The target is an archaeal GIY-YIG domain-containing protein, possibly a single domain of it.

Target sequence: MDSNELSLLLKGISDWRPFTEYTIRRAPTRPGVYVIRMAGGRRFGRLRGESDILYIGSTEAKKGLRQRLRQYLHPGPTQWTNKRVNQLAKKYEMEVAWYPCDEAGNLEHQLLRRYLEQHDELPPLNHASRKRLKKTLVETIKVSDEGIPEGFSVNNED

Starting binder: DDDDDDDDEKEEEEEDKYYMKTFKRILRMAEKTKNYPRYKDELDIMYIIAKASGNEKALKEMQKAKGKVKKKLQ

The predicted pose of the binder on its target:
């Protein structure tokens, strides 16, 4: 799964913006899913195929997408994933897109499952969520080629 | 009490092992296919991610392994 396929699955997640303070200050204060990619059509190899997606995440916190994304730009001393995202942003031009929704954690897991099935591995920065994913992904959640997995409340134009 | 904010803060050592293993696996693919440029960005991404952890021994091992493979492919 690359960013083009993702945009087809989530028709609202096609507005890729630079991964910067300016962008993140304009993110919604709602729950949702977000995706970080390499900018400029830059792709990298996977065990199977290629992708430009570096990270898929979500937040169901009250402060929403804006606060969660801001943490990547201002990582605390023990927030290792945030530090890794921040360090990668210093080397590569990265972009972010988001999809506000209520059941963001479930949607995140569905997207990561699809990614895993296509590439035999998670996005490079998603290492820490593998334990959580294994428990949830075993519970048989279907993902159609046409859109959002059944049973999730998300914006879908169809 | 959102787990997304803190879910990886205490697993640094296991994460370093993951990134080292992944780096070596990708490097082996580059050697086997004789196509290092195909995998260069992926290797650099893994190295940068591991570097954020500050494990200098692991970083030196990664660089040594990379140099060895690049020399074989010349």
């Amino acid at each position: 799964m690359d960013s083009n396929e993702l945009s087809l699955l989530l028709k609202g997640i096609s507005d890729w913006r630079p991964f910067t303070e300016y962008t993140i200050r304009r993110a919604p204060t709602r729950p949702g899913v977000y995706v970080i990619r390499m900018a400029g059509g830059r792709r990298f190899g996977r065990l199977r195929g290629e992708s430009d997606i570096l990270y898929i995440g979500s937040t169901e916190a009250k402060k929403g997408l804006r606060q969660r994304l801001r943490q990547y730009l201002h990582p605390g001393p023990t927030q290792w994933t945030n530090k890794r995202v921040n360090q990668l942003a210093k080397k590569y031009e990265m972009e972010v897109a988001w999809y506000p929704c209520d059941e963001a954690g479930n949607l995140e897991h569905q997207l990561l499952r699809r990614y895993l099935e296509q590439h035999d591995e998670l996005p490079p920065l998603n290492h820490a969520s593998r334990k959580r994913l294994k428990k949830t992904l075993v519970e048989t959640i279907k993902v159609s080629d046409e859109g959002i997995p059944e049973g999730f409340s998300v914006n879908n134009e169809d | 009490d959102d787990d997304d904010d803190d879910d990886d803060e205490k697993e640094e050592e296991e994460e370093d092992k993951y990134y080292m293993k992944t780096f070596k696996r990708i490097l082996r693919m580059a050697e086997k296919t004789k196509n290092y440029p195909r995998y260069k960005d992926e290797l650099d991404i893994m190295y940068i991610i591991a570097k954020a952890s500050g494990n200098e021994k692991a970083l030196k091992e990664m660089q040594k392994a990379k140099g060895k493979v690049k020399k074989k492919l010349q």

All structures and outcomes here are computed; no affinity is measured.

The Tyr18Glu, Arg25Asn mutant ranks about level with the starting design, which remains the current lead. Binder position 18 loses most of its contact with target His127, and position 25 loses its salt bridge to target Glu121. The binder shifts and picks up contacts with target Gly45 and Leu47, which may compensate.

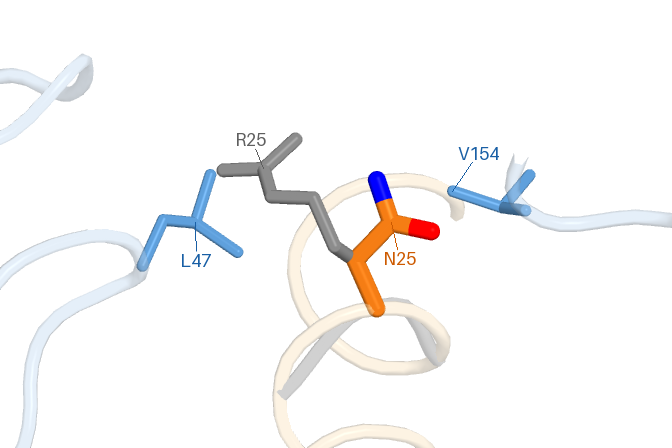
Arg25Asn near target Leu47 and Val154, old binder overlaid on the new pose, with the old side chain gray, the new orange and target residues blue. Dashes in these pictures mark polar contacts in a single prediction; the text goes by what most predictions agree on, which may be fewer bonds.

Ile45Val with Ile49Glu ranks worse. In the binder's second helix, Ile45 rests against target Phe44, Leu88, Tyr92 and Pro124, and Ile49 against target Arg84, Pro124 and Leu125. The mutant has no reliable docked position. Shortening one side chain and charging the other probably spoils this largely nonpolar fit.

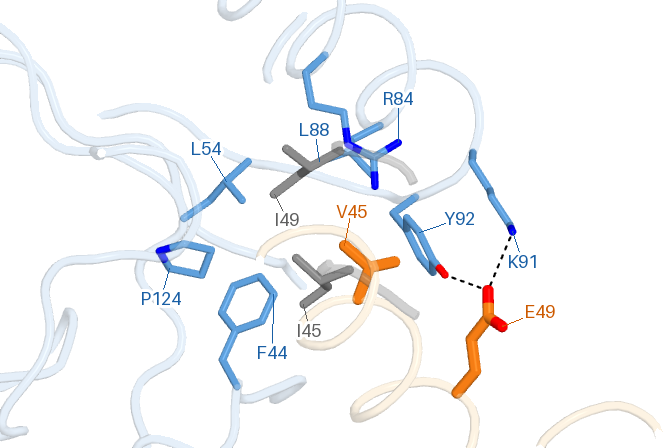
Ile45Val and Ile49Glu among target Phe44, Arg84, Leu88, Tyr92 and Pro124.

Asp2Pro has an essentially neutral predicted effect and is not kept. Asp2, in the binder's acidic N-terminal tail, only grazes target Thr59, so there is little to lose. Proline finds no lasting partner.

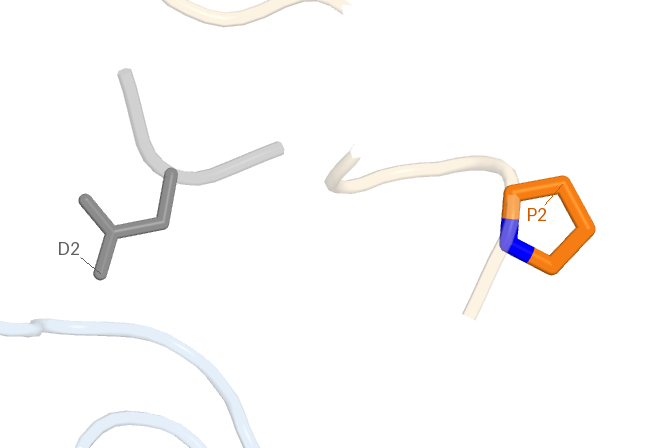
Asp2Pro, with the old binder overlaid on the new pose and no target residue close enough to draw.

Met29Phe plus Glu42Lys is predicted to destabilize the complex. Binder Met29 lies against target Leu47, while binder Glu42 contacts target Gly45 and pairs with Arg46, close to the like-charged Glu121. The mutant cannot be placed with confidence. Either the rigid ring or a positive charge near target Arg46 could be responsible.

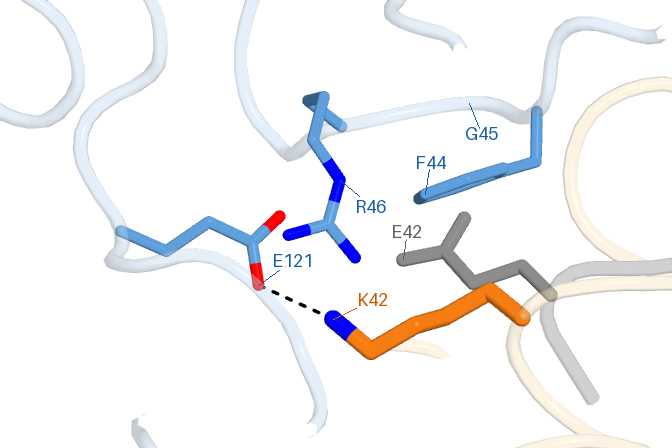
Glu42Lys beside target Phe44, Gly45, Arg46 and Glu121.

For Ile45Arg, the predicted effect is negative. This change alone leaves the binding mode uncertain. The target patch of Phe44, Leu88, Tyr92 and Pro124 suits a branched hydrocarbon, and a long, charged side chain is probably costly to bury there.

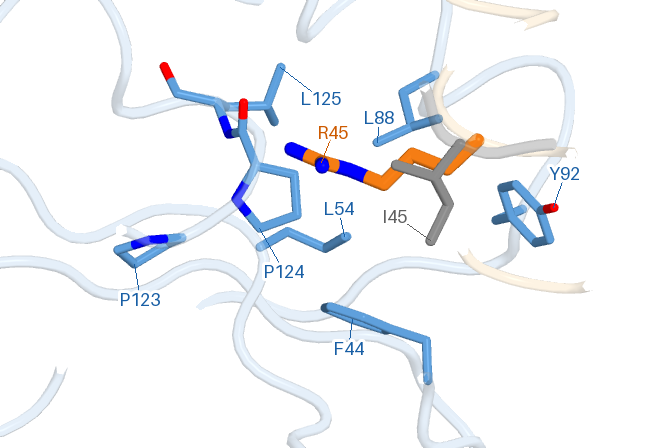
Ile45Arg overlaid on the earlier pose, among target Phe44, Leu88, Tyr92 and Pro124.

The Asp2His, Arg38Ala mutant ranks worse. No dependable pose emerges, and alanine cannot supply the side-chain hydrogen bond that binder Arg38 makes to the backbone of target Gly49. Since position 2 tolerates proline, Arg38Ala is the likelier cause, though it is not tested alone.

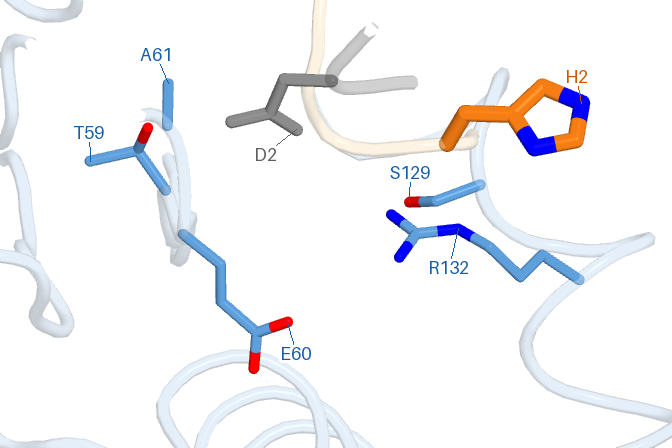
Asp2His overlaid on the earlier pose, near target Thr59, Glu60 and Arg132.

Asp4Asn leaves the ranking about where it is, and the current lead stands. The binder's tail loses a backbone hydrogen bond to target Arg68 and a salt bridge to Arg132, but also escapes the like charge of target Glu108. These effects may cancel.

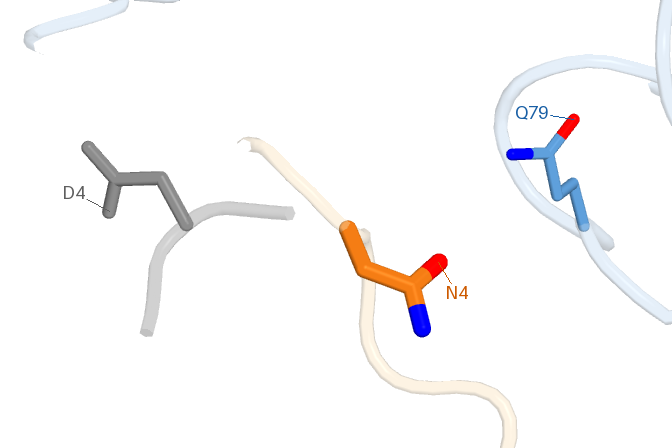
Asp4Asn near target Gln79, with the old binder overlaid on the new pose.

Tyr18Trp and Tyr19Met together make little predicted difference and are dropped. On the binder's first helix, Trp18 keeps the contact with target His127, adds a hydrogen bond to it and reaches Ala128. Met19 gives up the tyrosine's packing against target Arg84 and His127, so a gain may be offsetting a loss.

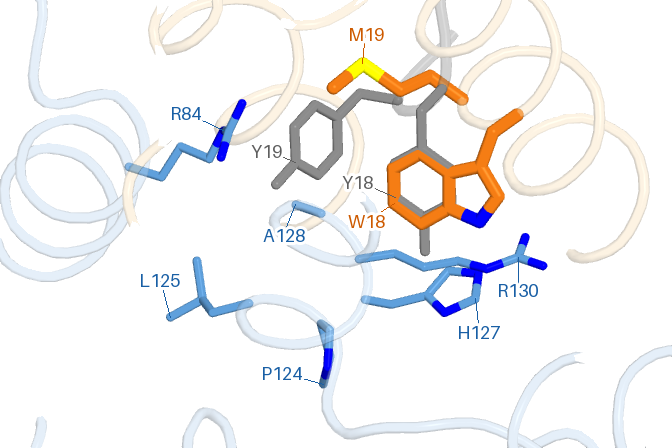
Tyr18Trp and Tyr19Met near target Arg84, His127 and Ala128.

With Glu11Ser the ranking hardly moves, and the current lead is unchanged. The binder's first helix loses a salt bridge to target Lys131, and the serine only brushes target Arg130. That charge pair appears dispensable.

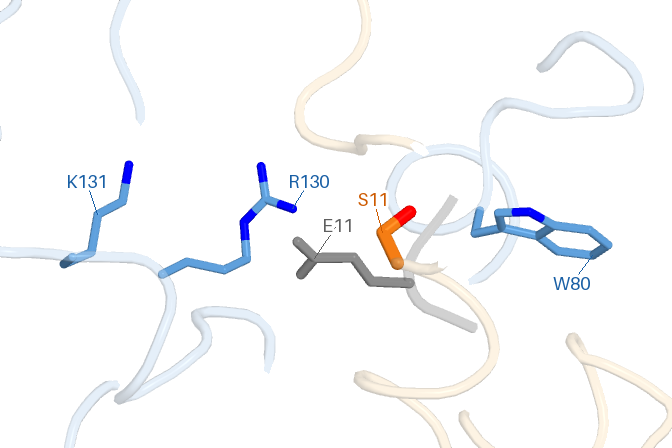
Glu11Ser near target Trp80, Arg130 and Lys131.

Asp5Gly with Ile26Leu ranks better and becomes the current lead. Binder position 5 meets the target only lightly, before and after, and position 26 has no steady partner, so direct contacts do not explain the gain. Elsewhere, binder Glu42 is no longer close to target Glu121, and now contacts target Phe44 and hydrogen bonds to the Gly45 backbone. Binder Asp4 also clears target Glu108. Reduced repulsion may help, but neither change can be credited alone.

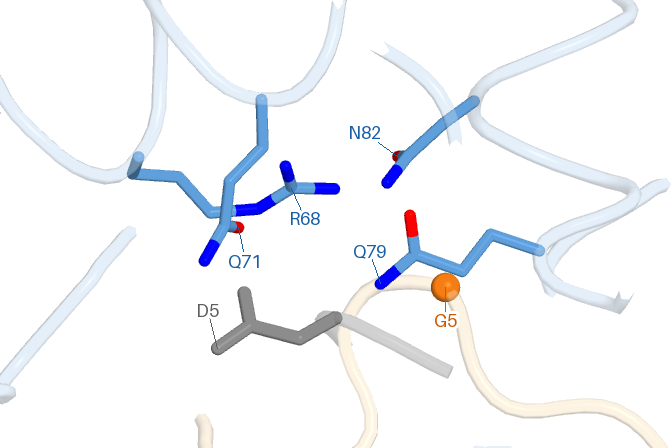
Asp5Gly near target Arg68, Gln71, Gln79 and Asn82.

The Gly5Asp, Tyr19Asn mutant has a negative predicted effect. In the current lead, binder Tyr19 lies against target Arg84 and Ala128 and hydrogen bonds to the Ala128 backbone. The shorter asparagine packs only against target His127, and the restored Asp5 just skims target Arg132. Losing the ring, undoing the glycine, or both may account for the decline.

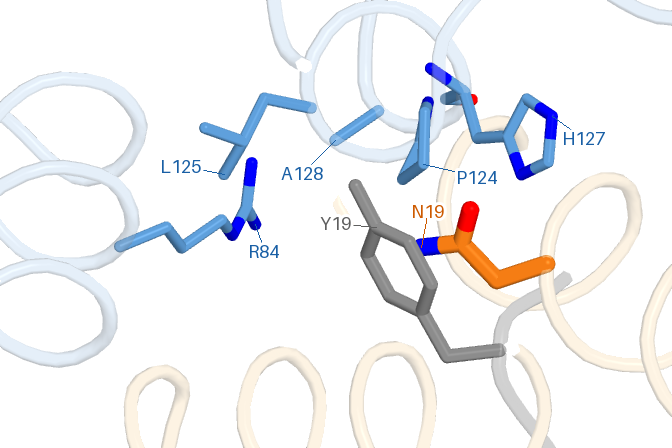
Tyr19Asn near target Arg84, His127 and Ala128.

Glu15Ser is predicted to stabilize the complex greatly and is carried forward. Binder Glu15 packs against target Arg84 and Ala128 and forms a salt bridge with Arg84, whereas serine makes only light contact. Binder Asp6 gains a hydrogen bond to target Thr78. These contacts hardly explain so large a gain; perhaps a small, neutral side chain lets the first helix settle more comfortably.

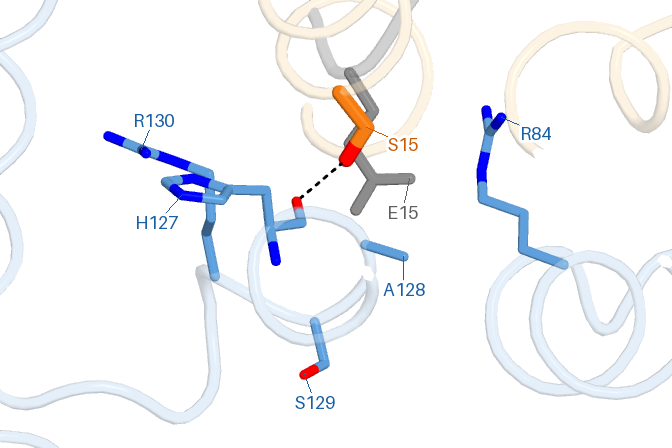
Glu15Ser beside target Arg84, His127, Ala128 and Ser129.

Combining Tyr19Asp and Glu42Arg ranks worse than the current lead. Binder position 19 loses its packing against target Arg84, most of its contact with His127, and hydrogen bonds to the Pro124 and Ala128 backbones. Binder Arg42 gains a salt bridge to target Glu121, but sits near the positive Arg46 and loses the hydrogen bond to Gly45. The new charge pair apparently cannot cover these losses.

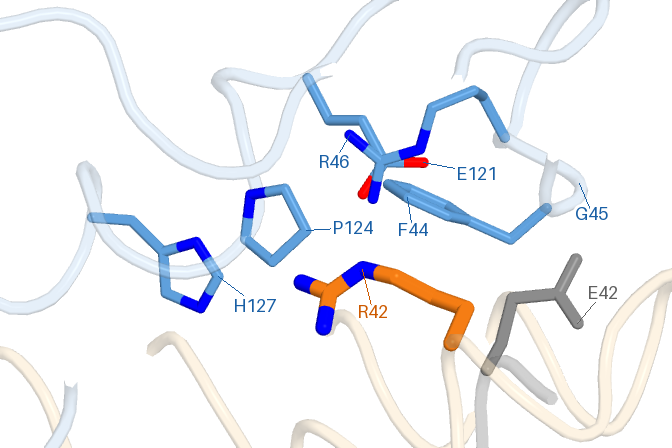
Glu42Arg among target Phe44, Gly45, Arg46 and Glu121.

Asp7Met is predicted to destabilize the complex. Binder Asp7 ties the tail to target Thr78, Trp80 and Thr81 through backbone and side-chain hydrogen bonds. Methionine packs against target Trp80 and Ala128 but keeps none of those bonds, suggesting that in this pose polar anchoring is worth more than nonpolar contact.

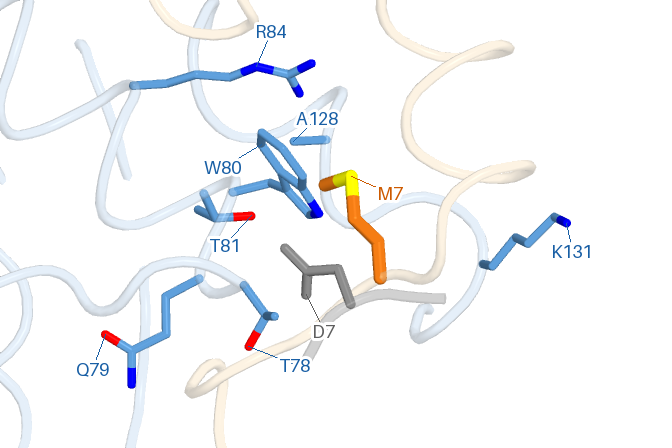
Asp7Met near target Thr78, Trp80, Thr81 and Ala128.

The Ala52Val mutant ranks worse. Ala52, on the binder's second helix, fits against target Lys83, Arg84 and Gln87. Valine keeps these contacts and adds target Trp80, but binder Asp7 and Tyr19 lose hydrogen bonds to the Trp80 and Pro124 backbones, respectively. The extra bulk may push neighboring parts of the interface out of place.

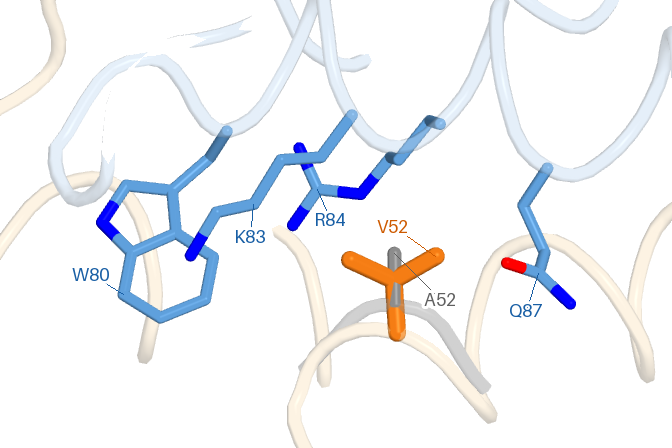
Ala52Val against target Trp80, Lys83, Arg84 and Gln87.

For Asp4Asn with Ile45Glu, the predicted effect is strongly negative. Binder Asp4 contacts target Gln71 and Gln79 in the current lead, and Ile45 covers the nonpolar patch; the mutant has no trustworthy pose. Asp4Asn is neutral in the starting design, so the likelier cause is a carboxylate facing target Phe44, Leu88 and Pro124.

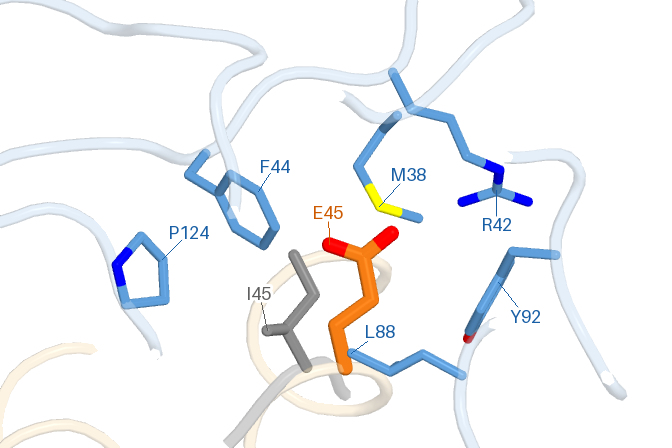
Ile45Glu among target Phe44, Leu88, Tyr92 and Pro124.

Tyr18Arg plus Ala50Gln ranks far worse. Binder Tyr18 hydrogen bonds to target His127 and packs against it and Asp145, whereas arginine lies against the like-charged target Arg130. Binder position 50 goes from grazing target Arg84 to having no lasting contact. Earlier mutants tolerate glutamate and tryptophan at 18, so repulsion is a more plausible cause than loss of the tyrosine itself, though Gln50 may contribute.

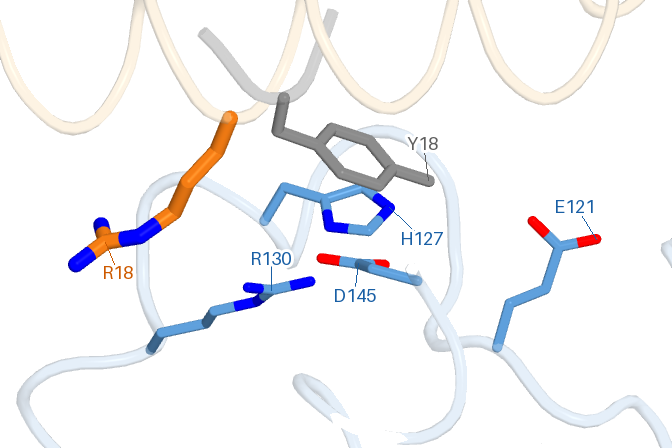
Tyr18Arg near target His127, Arg130 and Asp145.

Asp3Glu with Glu42Ala ranks far better and becomes the current lead. Binder Glu3 keeps the salt bridge to target Arg132 but loses Arg68, and binder Ala42 keeps target Phe44 while releasing Gly45. The pose shifts: binder Ser15 now hydrogen bonds to target Arg84 and contacts His127, and binder Tyr18 reaches target Ala128, while Asp7 gives up its hydrogen bonds to target Thr78 and Trp80. A small, uncharged residue beside the nonpolar patch may permit this reseating, but the two changes are not separated.

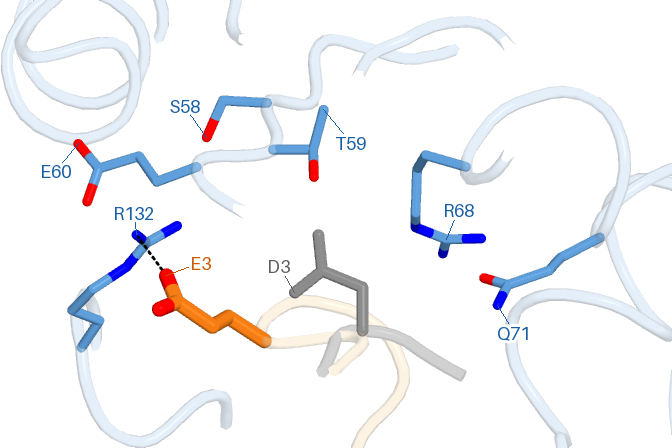
Asp3Glu near target Arg68, Gln71 and Arg132.

The best design overall carries Asp3Glu, Asp5Gly, Glu15Ser, Ile26Leu and Glu42Ala. It ranks far better than the start, with a confidently predicted interface.

Final binder: DDEDGDDDEKEEEESDKYYMKTFKRLLRMAEKTKNYPRYKDALDIMYIIAKASGNEKALKEMQKAKGKVKKKLQ

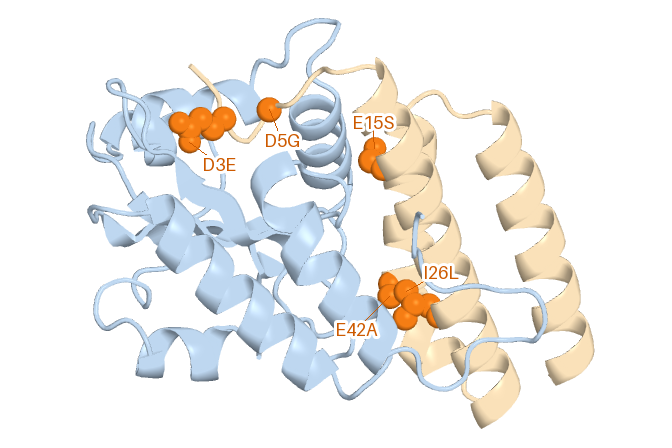
The final complex, target pale blue and binder pale orange, with side chains that differ from the start as orange spheres.

For this target, the predictions favor a nonpolar face on the binder's second helix: Ile45 against target Phe44, Leu88, Tyr92 and Pro124, flanked by Ile48 and Ile49. Every mutant that puts a charge at 45 or 49 ranks lower. Small side chains are preferred nearby: alanine over valine at 52, facing target Arg84 and Gln87, and probably alanine at 42, beside target Phe44. Binder Arg38, which bonds to target Gly45, Gly49 and Glu50 in the final model, appears worth keeping.

On the first helix, the predictions favor serine over glutamate at 15 and are consistent with large side chains at 18 and 19, around target Arg84, His127 and Ala128. In the tail, they favor aspartate over methionine at 7. Paired changes also argue, less firmly, against a positive charge at 18 or 42 and a short polar residue at 19. Salt bridges alone are a poor guide: those from binder positions 4 and 11 can go with little predicted cost, and the change that removes the one at 15 ranks far better.